Student: The target is a phage tail assembly protein from Paracoccaceae: MAQVLLSRPILRGKTEIAALTLREPGAGEMRGLKLFDILQMDVSALIRLIPRISDPGLSEAEVAGLGPADIAKLGVAVVGFFDGAALTGPDTPTT

The starting nanobody, numbered sequentially along its chain, is: EVQLVESGGGVVQPGGSLRLSCVASRIDHKLNYVAWYRQTPGNQRDWLATIILSIRKTYADSVKGRFTVSRDNAKNTVYLQMNSLRPEDTALYYCRDELSDYWGQGTLVTVSS

Structure prediction before any mutation:
Amino acid sequence: MAQVLLSRPILRGKTEIAALTLREPGAGEMRGLKLFDILQMDVSALIRLIPRISDPGLSEAEVAGLGPADIAKLGVAVVGFFDGAALTGPDTPTT
Amino acid sequence: EVQLVESGGGVVQPGGSLRLSCVASRIDHKLNYVAWYRQTPGNQRDWLATIILSIRKTYADSVKGRFTVSRDNAKNTVYLQMNSLRPEDTALYYCRDELSDYWGQGTLVTVSS
Repeated sequence: MAQVLLSRPILRGKTEIAALTLREPGAGEMRGLKLFDILQMDVSALIRLIPRISDPGLSEAEVAGLGPADIAKLGVAVVGFFDGAALTGPDTPTT
Repeated sequence: EVQLVESGGGVVQPGGSLRLSCVASRIDHKLNYVAWYRQTPGNQRDWLATIILSIRKTYADSVKGRFTVSRDNAKNTVYLQMNSLRPEDTALYYCRDELSDYWGQGTLVTVSS
């Protein structure tokens, strides 16, 4: 899992969401998305994926309303679940 | 719930080297966006180096060329290799998870003649 502190909390009426926990997505949660888009931090892909894996659960509208610093943090967290994948090439660090 | 732990500090002569380590207390907490800082008494923490996903590394001018940040994904460990140490590098060294703002407790580095 990955914990992310938002620089600007998401407002839901009287409540604020200041932090998220993202879980590792399963293949089913990535359905309809291209892996390369996710791995390149494509913002449209992140807006669709993050609601499926966040705690507390977010809407796509809430993710789309994030500032640049916060969407970037979430993108790093998402890509981090793929660490050791094809992005690092054939010379990836050994265990 | 999640704690960062620095290690590898100690006493070293000028010109010497040390390697600091940063780990998370939970094995499932990946260290994907980490920075190193140092602090002397009475001063604010100074940023030294940042590593993102093992592919982006940046350094403060004061340590560029002497310090190297790296990450071992298999061990979920971030390192700070410190070479050509000087007395002014004496400080308490911290790692910070830049995604979640968790800090470590610090590891003391003393460079003395």

Tutor: All the structures and outcomes here are model predictions, untested by experiment.

Student: Does Y33W+S100G retain, exceed or fall short of the starting design's binding?

Tutor: It is predicted to retain it, so the starting design remains the baseline. In CDR1, Y33 rests against the target's helical V76, and tryptophan reaches target K73 as well. In CDR3, glycine gives up most of S100's contact with target Q3, while binder L99 loses touch with V76. The gains and losses may cancel.

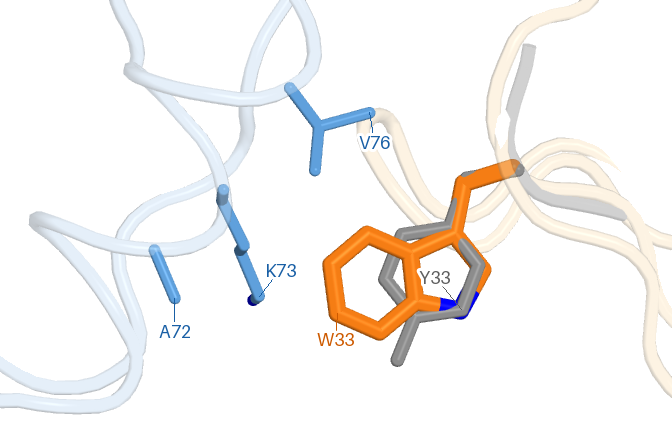
Y33W beside target A72, K73 and V76, with the old side chain gray, the new one orange and target residues blue. Dashes in these pictures mark polar contacts in a single prediction; a bond that most other predictions lack is treated as absent in the text.

Student: How does L53Y+L99E rank against the baseline?

Tutor: Far below it in predicted binding, with no reliable placement on the target. In the baseline, CDR2's L53 covers target V76 and V79. L99 lies against target K73, V76 and A77, and makes a backbone hydrogen bond to target L5. A bulky ring or a charge could each disrupt this largely nonpolar patch.

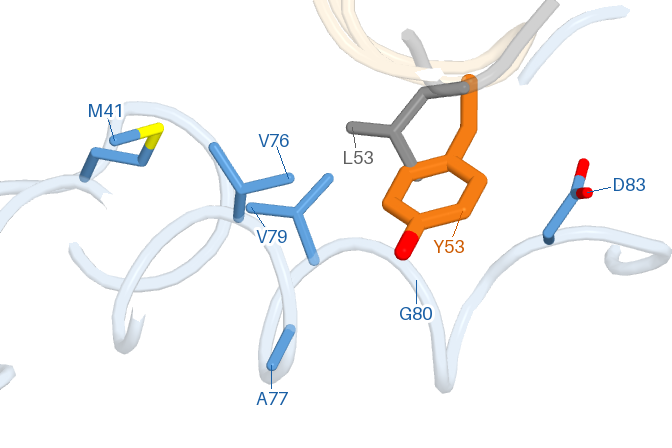
L53Y near target M41, V76, A77, V79, G80 and D83.

Student: Would I regret ordering Y33D?

Tutor: Not really; predicted binding is about the same, and the baseline stands. Aspartate loses the ring's contact with target V76, while binder K30 gains a backbone hydrogen bond to target M1. An aromatic side chain seems dispensable at 33.

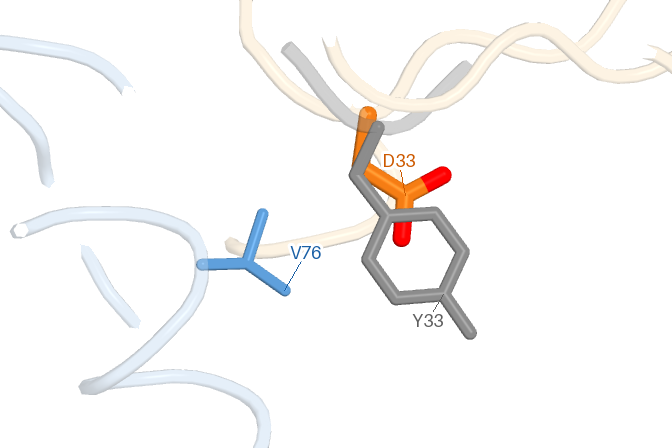
Y33D beside target V76.

Student: Is binding diminished in the H29Y+N32Y mutant?

Tutor: No, it is predicted to be enhanced, and this becomes the baseline. Both original CDR1 residues only graze the target. Now Y29 lies against target Q3, while Y32 covers target G80 and F81 and hydrogen-bonds to G80's backbone. The nanobody shifts, its K30 bonding to the backbone of target M1 and its L99 leaving V76. The larger rings plausibly fill empty space, though either could be responsible.

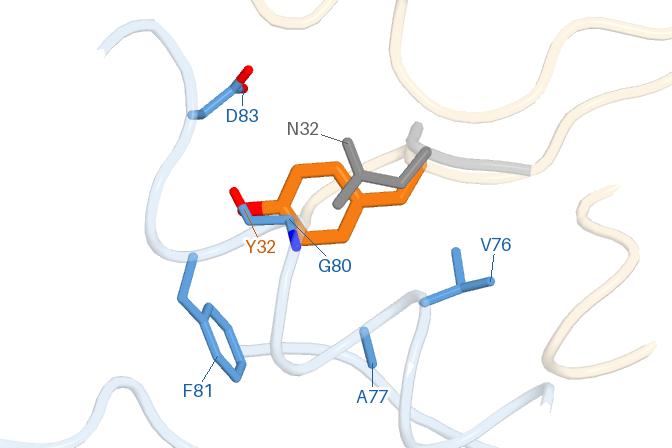
N32Y near target V76, A77, G80, F81 and D83.

Student: How would you characterise Y32H+L99Q?

Tutor: Very unfavourable: predicted binding suffers badly, and the model finds no convincing complex. The mutations replace the tyrosine on target G80 and F81 and the leucine on target K73 and A77. Glutamine is uncharged, so if 99 is the cause, polarity alone may be enough to spoil that site.

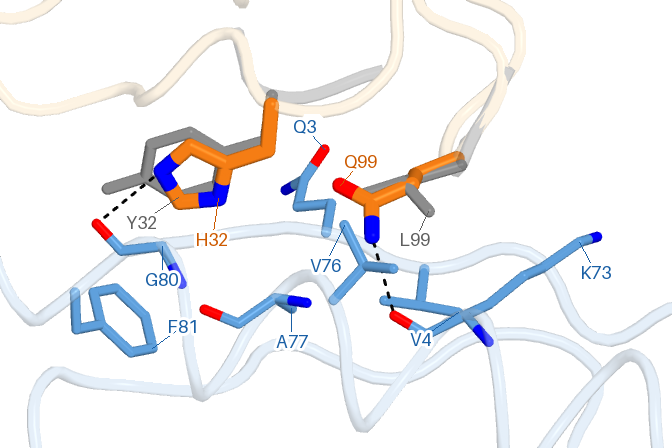
L99Q and Y32H near target Q3, V4, K73, V76, A77, G80 and F81.

Student: Is R26N+S100T likely to hurt the interaction?

Tutor: Yes, it is expected to hurt greatly. Asparagine loses R26's faint contact with target M1, and threonine still meets target Q3. Binder D28 and K30 both lose their backbone hydrogen bonds to M1, and Y32 leaves target F81. A new hydrogen bond from the nanobody's framework N73 to target D83 apparently cannot compensate for a loosened CDR1.

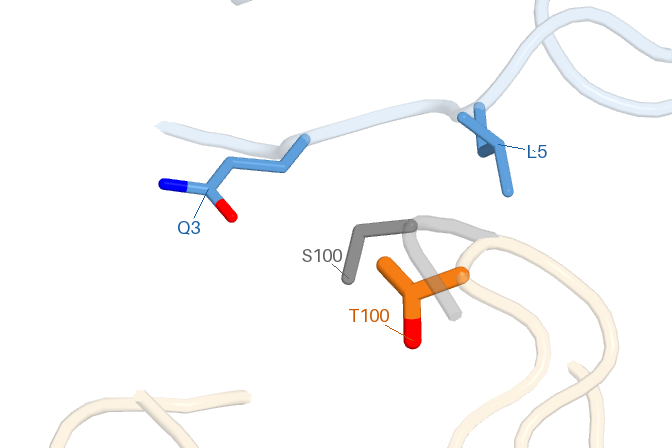
S100T beside target Q3 and L5.

Student: Does Y29R+L99D match the baseline's binding?

Tutor: It is predicted to fall far short, with no trustworthy binding position. Arginine replaces the ring on target Q3, and aspartate replaces the leucine on the helix. Burying a carboxylate is costly, even near target K73. Every polar replacement of L99 so far has gone this way, though always alongside another mutation.

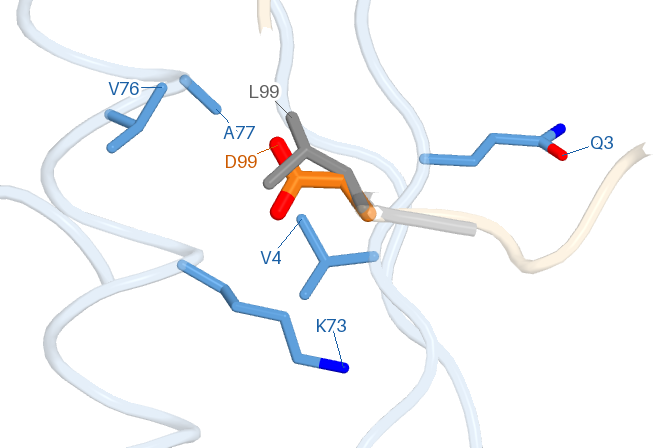
L99D, laid onto the baseline's pose, near target Q3, V4, K73, V76 and A77.

Student: Where does I52V+L99M rank?

Tutor: Below the baseline in predicted binding. Valine in CDR2 still touches target V76, as I52 does. Methionine keeps the backbone bond to target L5 and the contacts with K73 and A77, and adds V76. The complex holds together with a nonpolar residue at 99, but the contacts don't explain the decline.

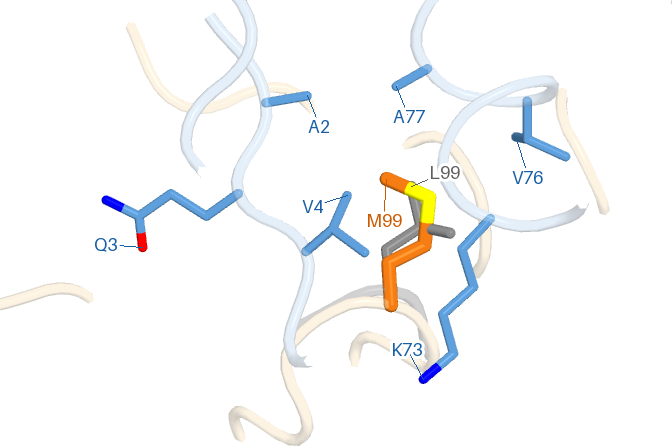
L99M near target A2, Q3, V4, K73, V76 and A77.

Student: Is S100Q an order I'd regret?

Tutor: Probably; predicted binding gets far worse, and no dependable pose emerges. This single mutation replaces a small serine against target Q3, right beside the backbone bond between binder L99 and target L5. Since glycine was tolerated earlier, I infer that there is little room for a longer side chain.

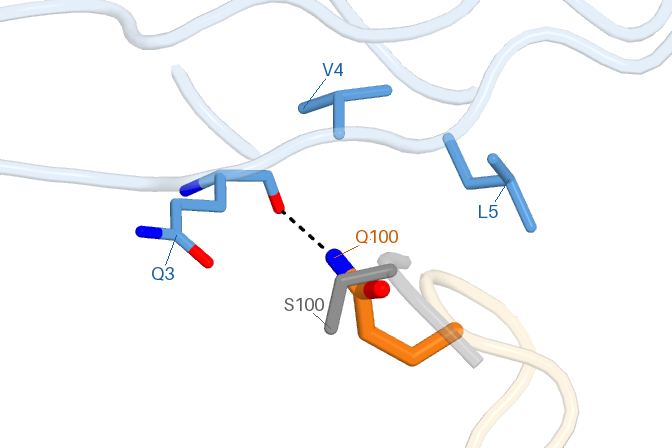
S100Q beside target Q3, V4 and L5.

Student: Does L53A diminish binding?

Tutor: Yes, in the prediction it does. Leucine covers target V76 and V79, whereas alanine only brushes target D83. The nanobody shifts, with its S54 hydrogen-bonding to D83 and its L99 regaining V76. Those contacts seem a poor substitute for a hydrophobic side chain shielding the valines from water.

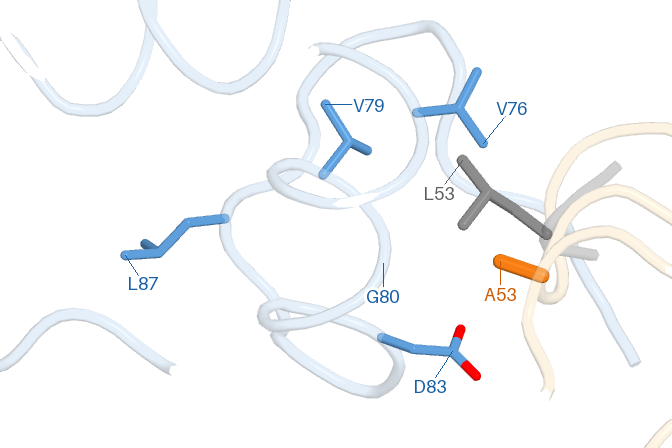
L53A near target V76, V79, G80, D83 and L87.

Student: What is the effect of Y29H+E98F?

Tutor: Strongly unfavourable for predicted binding, and the nanobody's placement becomes uncertain. Histidine undoes the tyrosine on target Q3, while phenylalanine replaces a CDR3 glutamate that just reaches target K73. The starting design binds in the model with H29, so I suspect the added bulk or lost charge at 98, but neither mutation is isolated.

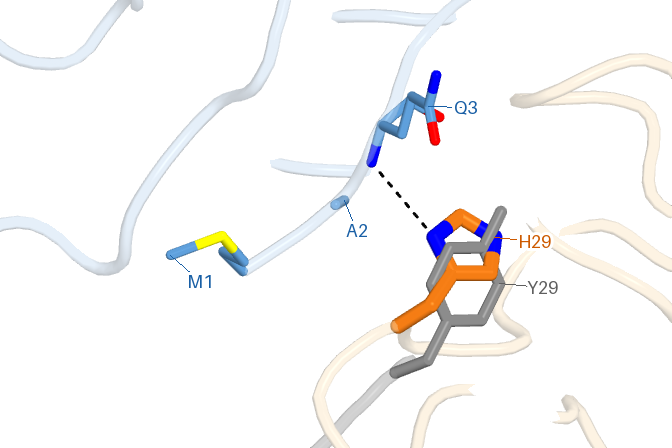
Y29H beside target M1, A2 and Q3.

Student: Is R26F+L99M likely to hurt?

Tutor: Yes, modelled binding is weaker. Phenylalanine loses R26's light touch on target M1. Methionine again keeps leucine's contacts and adds target V76, and binder N73 bonds to target D83. Both methionine mutants decline, hinting that branched leucine fits better than a flexible chain, although their partner mutations could contribute.

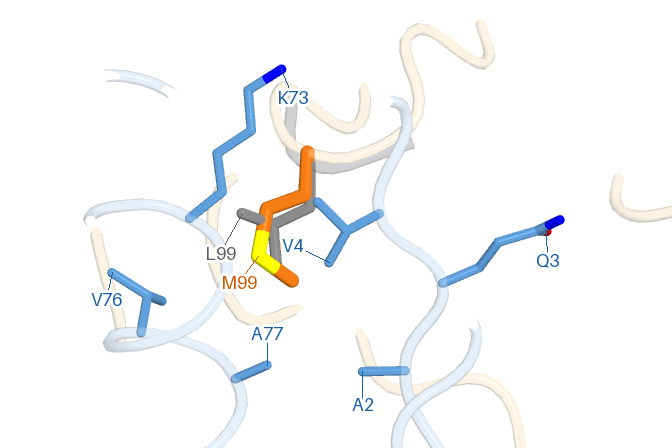
L99M among target A2, Q3, V4, K73, V76 and A77.

Student: Does Y32S retain, exceed or fall short of the baseline's binding?

Tutor: It is predicted to exceed it, and becomes the baseline. Serine gives up tyrosine's hydrogen bond and packing around target G80 and F81, only skimming V76 and G80. Meanwhile binder Y29 gains contact with target M1 and A2 and a hydrogen bond to Q3's backbone. A small residue at 32 may let Y29 settle along the target's N-terminus, which suggests that Y29 mattered more in the earlier tyrosine pair.

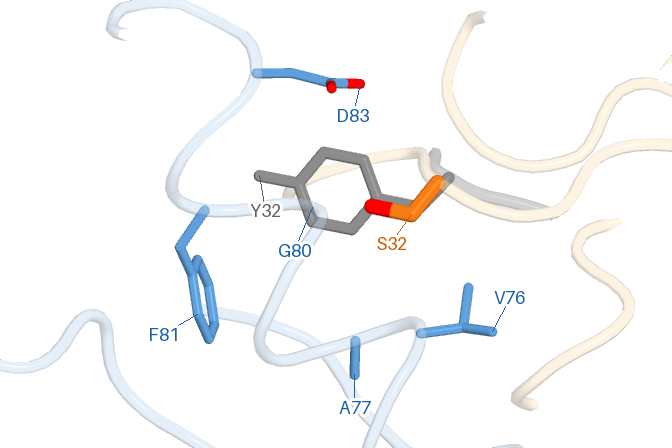
Y32S near target V76, A77, G80, F81 and D83.

Student: How should D28F+S100T be ranked?

Tutor: Far below the baseline, by prediction. Phenylalanine keeps D28's backbone bond to target M1, and threonine keeps the contact with target Q3, so the contacts offer no explanation. S100T appears in both this and an earlier steep decline, consistent with a tight space that dislikes branching, but it is never tried alone.

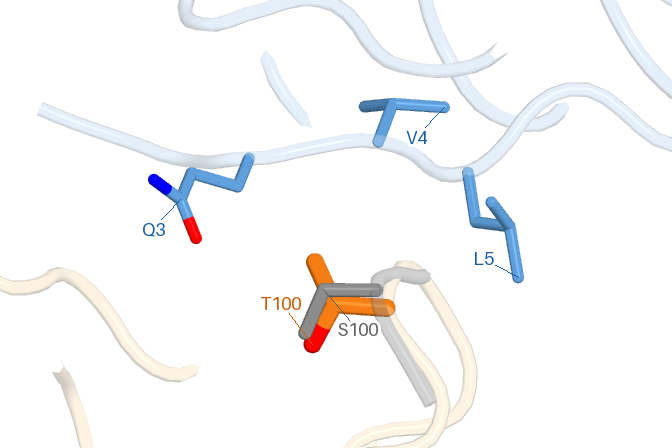
S100T beside target Q3, V4 and L5.

Student: Would I regret K57P+Y102H?

Tutor: No, it improves predicted binding and becomes the baseline. Position 57 in CDR2 makes no lasting target contact as either residue. In CDR3, Y102 lies against target Q3 and hydrogen-bonds to it, while histidine hardly reaches it. The contacts don't account for the gain. Proline might stiffen the binder, but I can't credit either mutation separately.

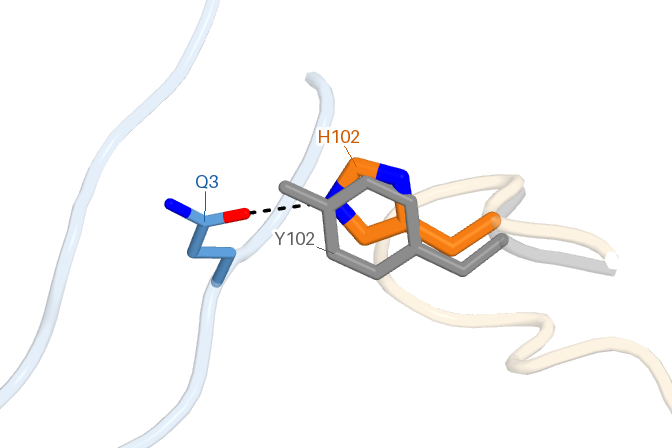
Y102H beside target Q3.

Student: Is binding diminished by I52P?

Tutor: Yes, greatly, according to the model. Proline loses isoleucine's contact with target V76, and binder Y29 loses its bond to the backbone of target Q3, although binder L53 gains contact with target G80. Proline restricts the backbone and lacks an amide hydrogen, so it may distort CDR2 as well as uncovering the valine.

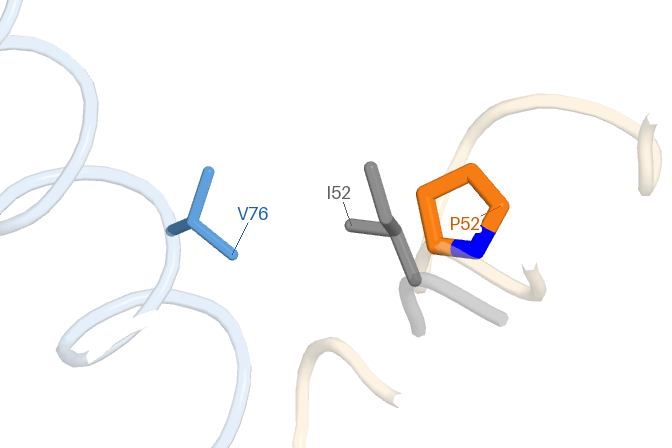
I52P beside target V76.

Student: Which design is best overall?

Tutor: The one carrying H29Y+N32S+K57P+Y102H relative to the start. It has a confidently modelled interface and far better predicted binding: EVQLVESGGGVVQPGGSLRLSCVASRIDYKLSYVAWYRQTPGNQRDWLATIILSIRPTYADSVKGRFTVSRDNAKNTVYLQMNSLRPEDTALYYCRDELSDHWGQGTLVTVSS

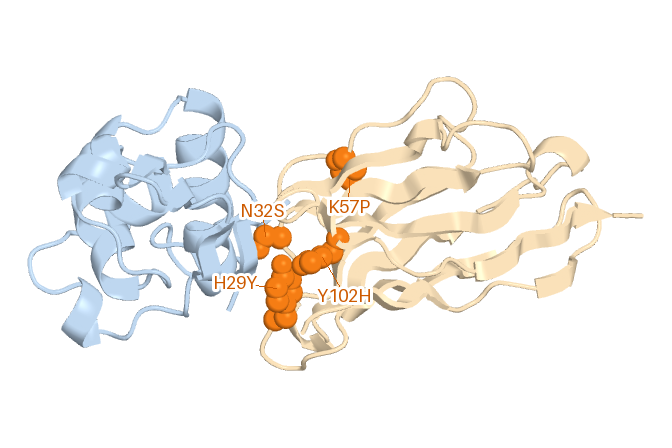
The final complex, with the target pale blue, the nanobody pale orange and side chains that differ from the start as orange spheres.

Student: What does this target want from a binder?

Tutor: The predictions favour gripping its N-terminal segment and its helix together. Along target M1 to L5, they favour backbone hydrogen bonds from binder D28, K30 and L99, with a tyrosine at 29 lying over the first three residues. On the helix, around target V76, A77 and V79, they favour branched hydrophobic side chains: binder I52, L53 and L99. At the edge, binder K30 forms a salt bridge with target D83 and binder N73 bonds to its backbone, though neither position is varied.

They also favour small residues at binder positions 32 and 100, while 33 is tolerant, and P57 with H102 helps as a pair. They disfavour proline at 52, alanine at 53 and glutamine at 100. With less certainty, because those mutations come in pairs, they argue against threonine at 100 and against methionine or, especially, anything polar at 99.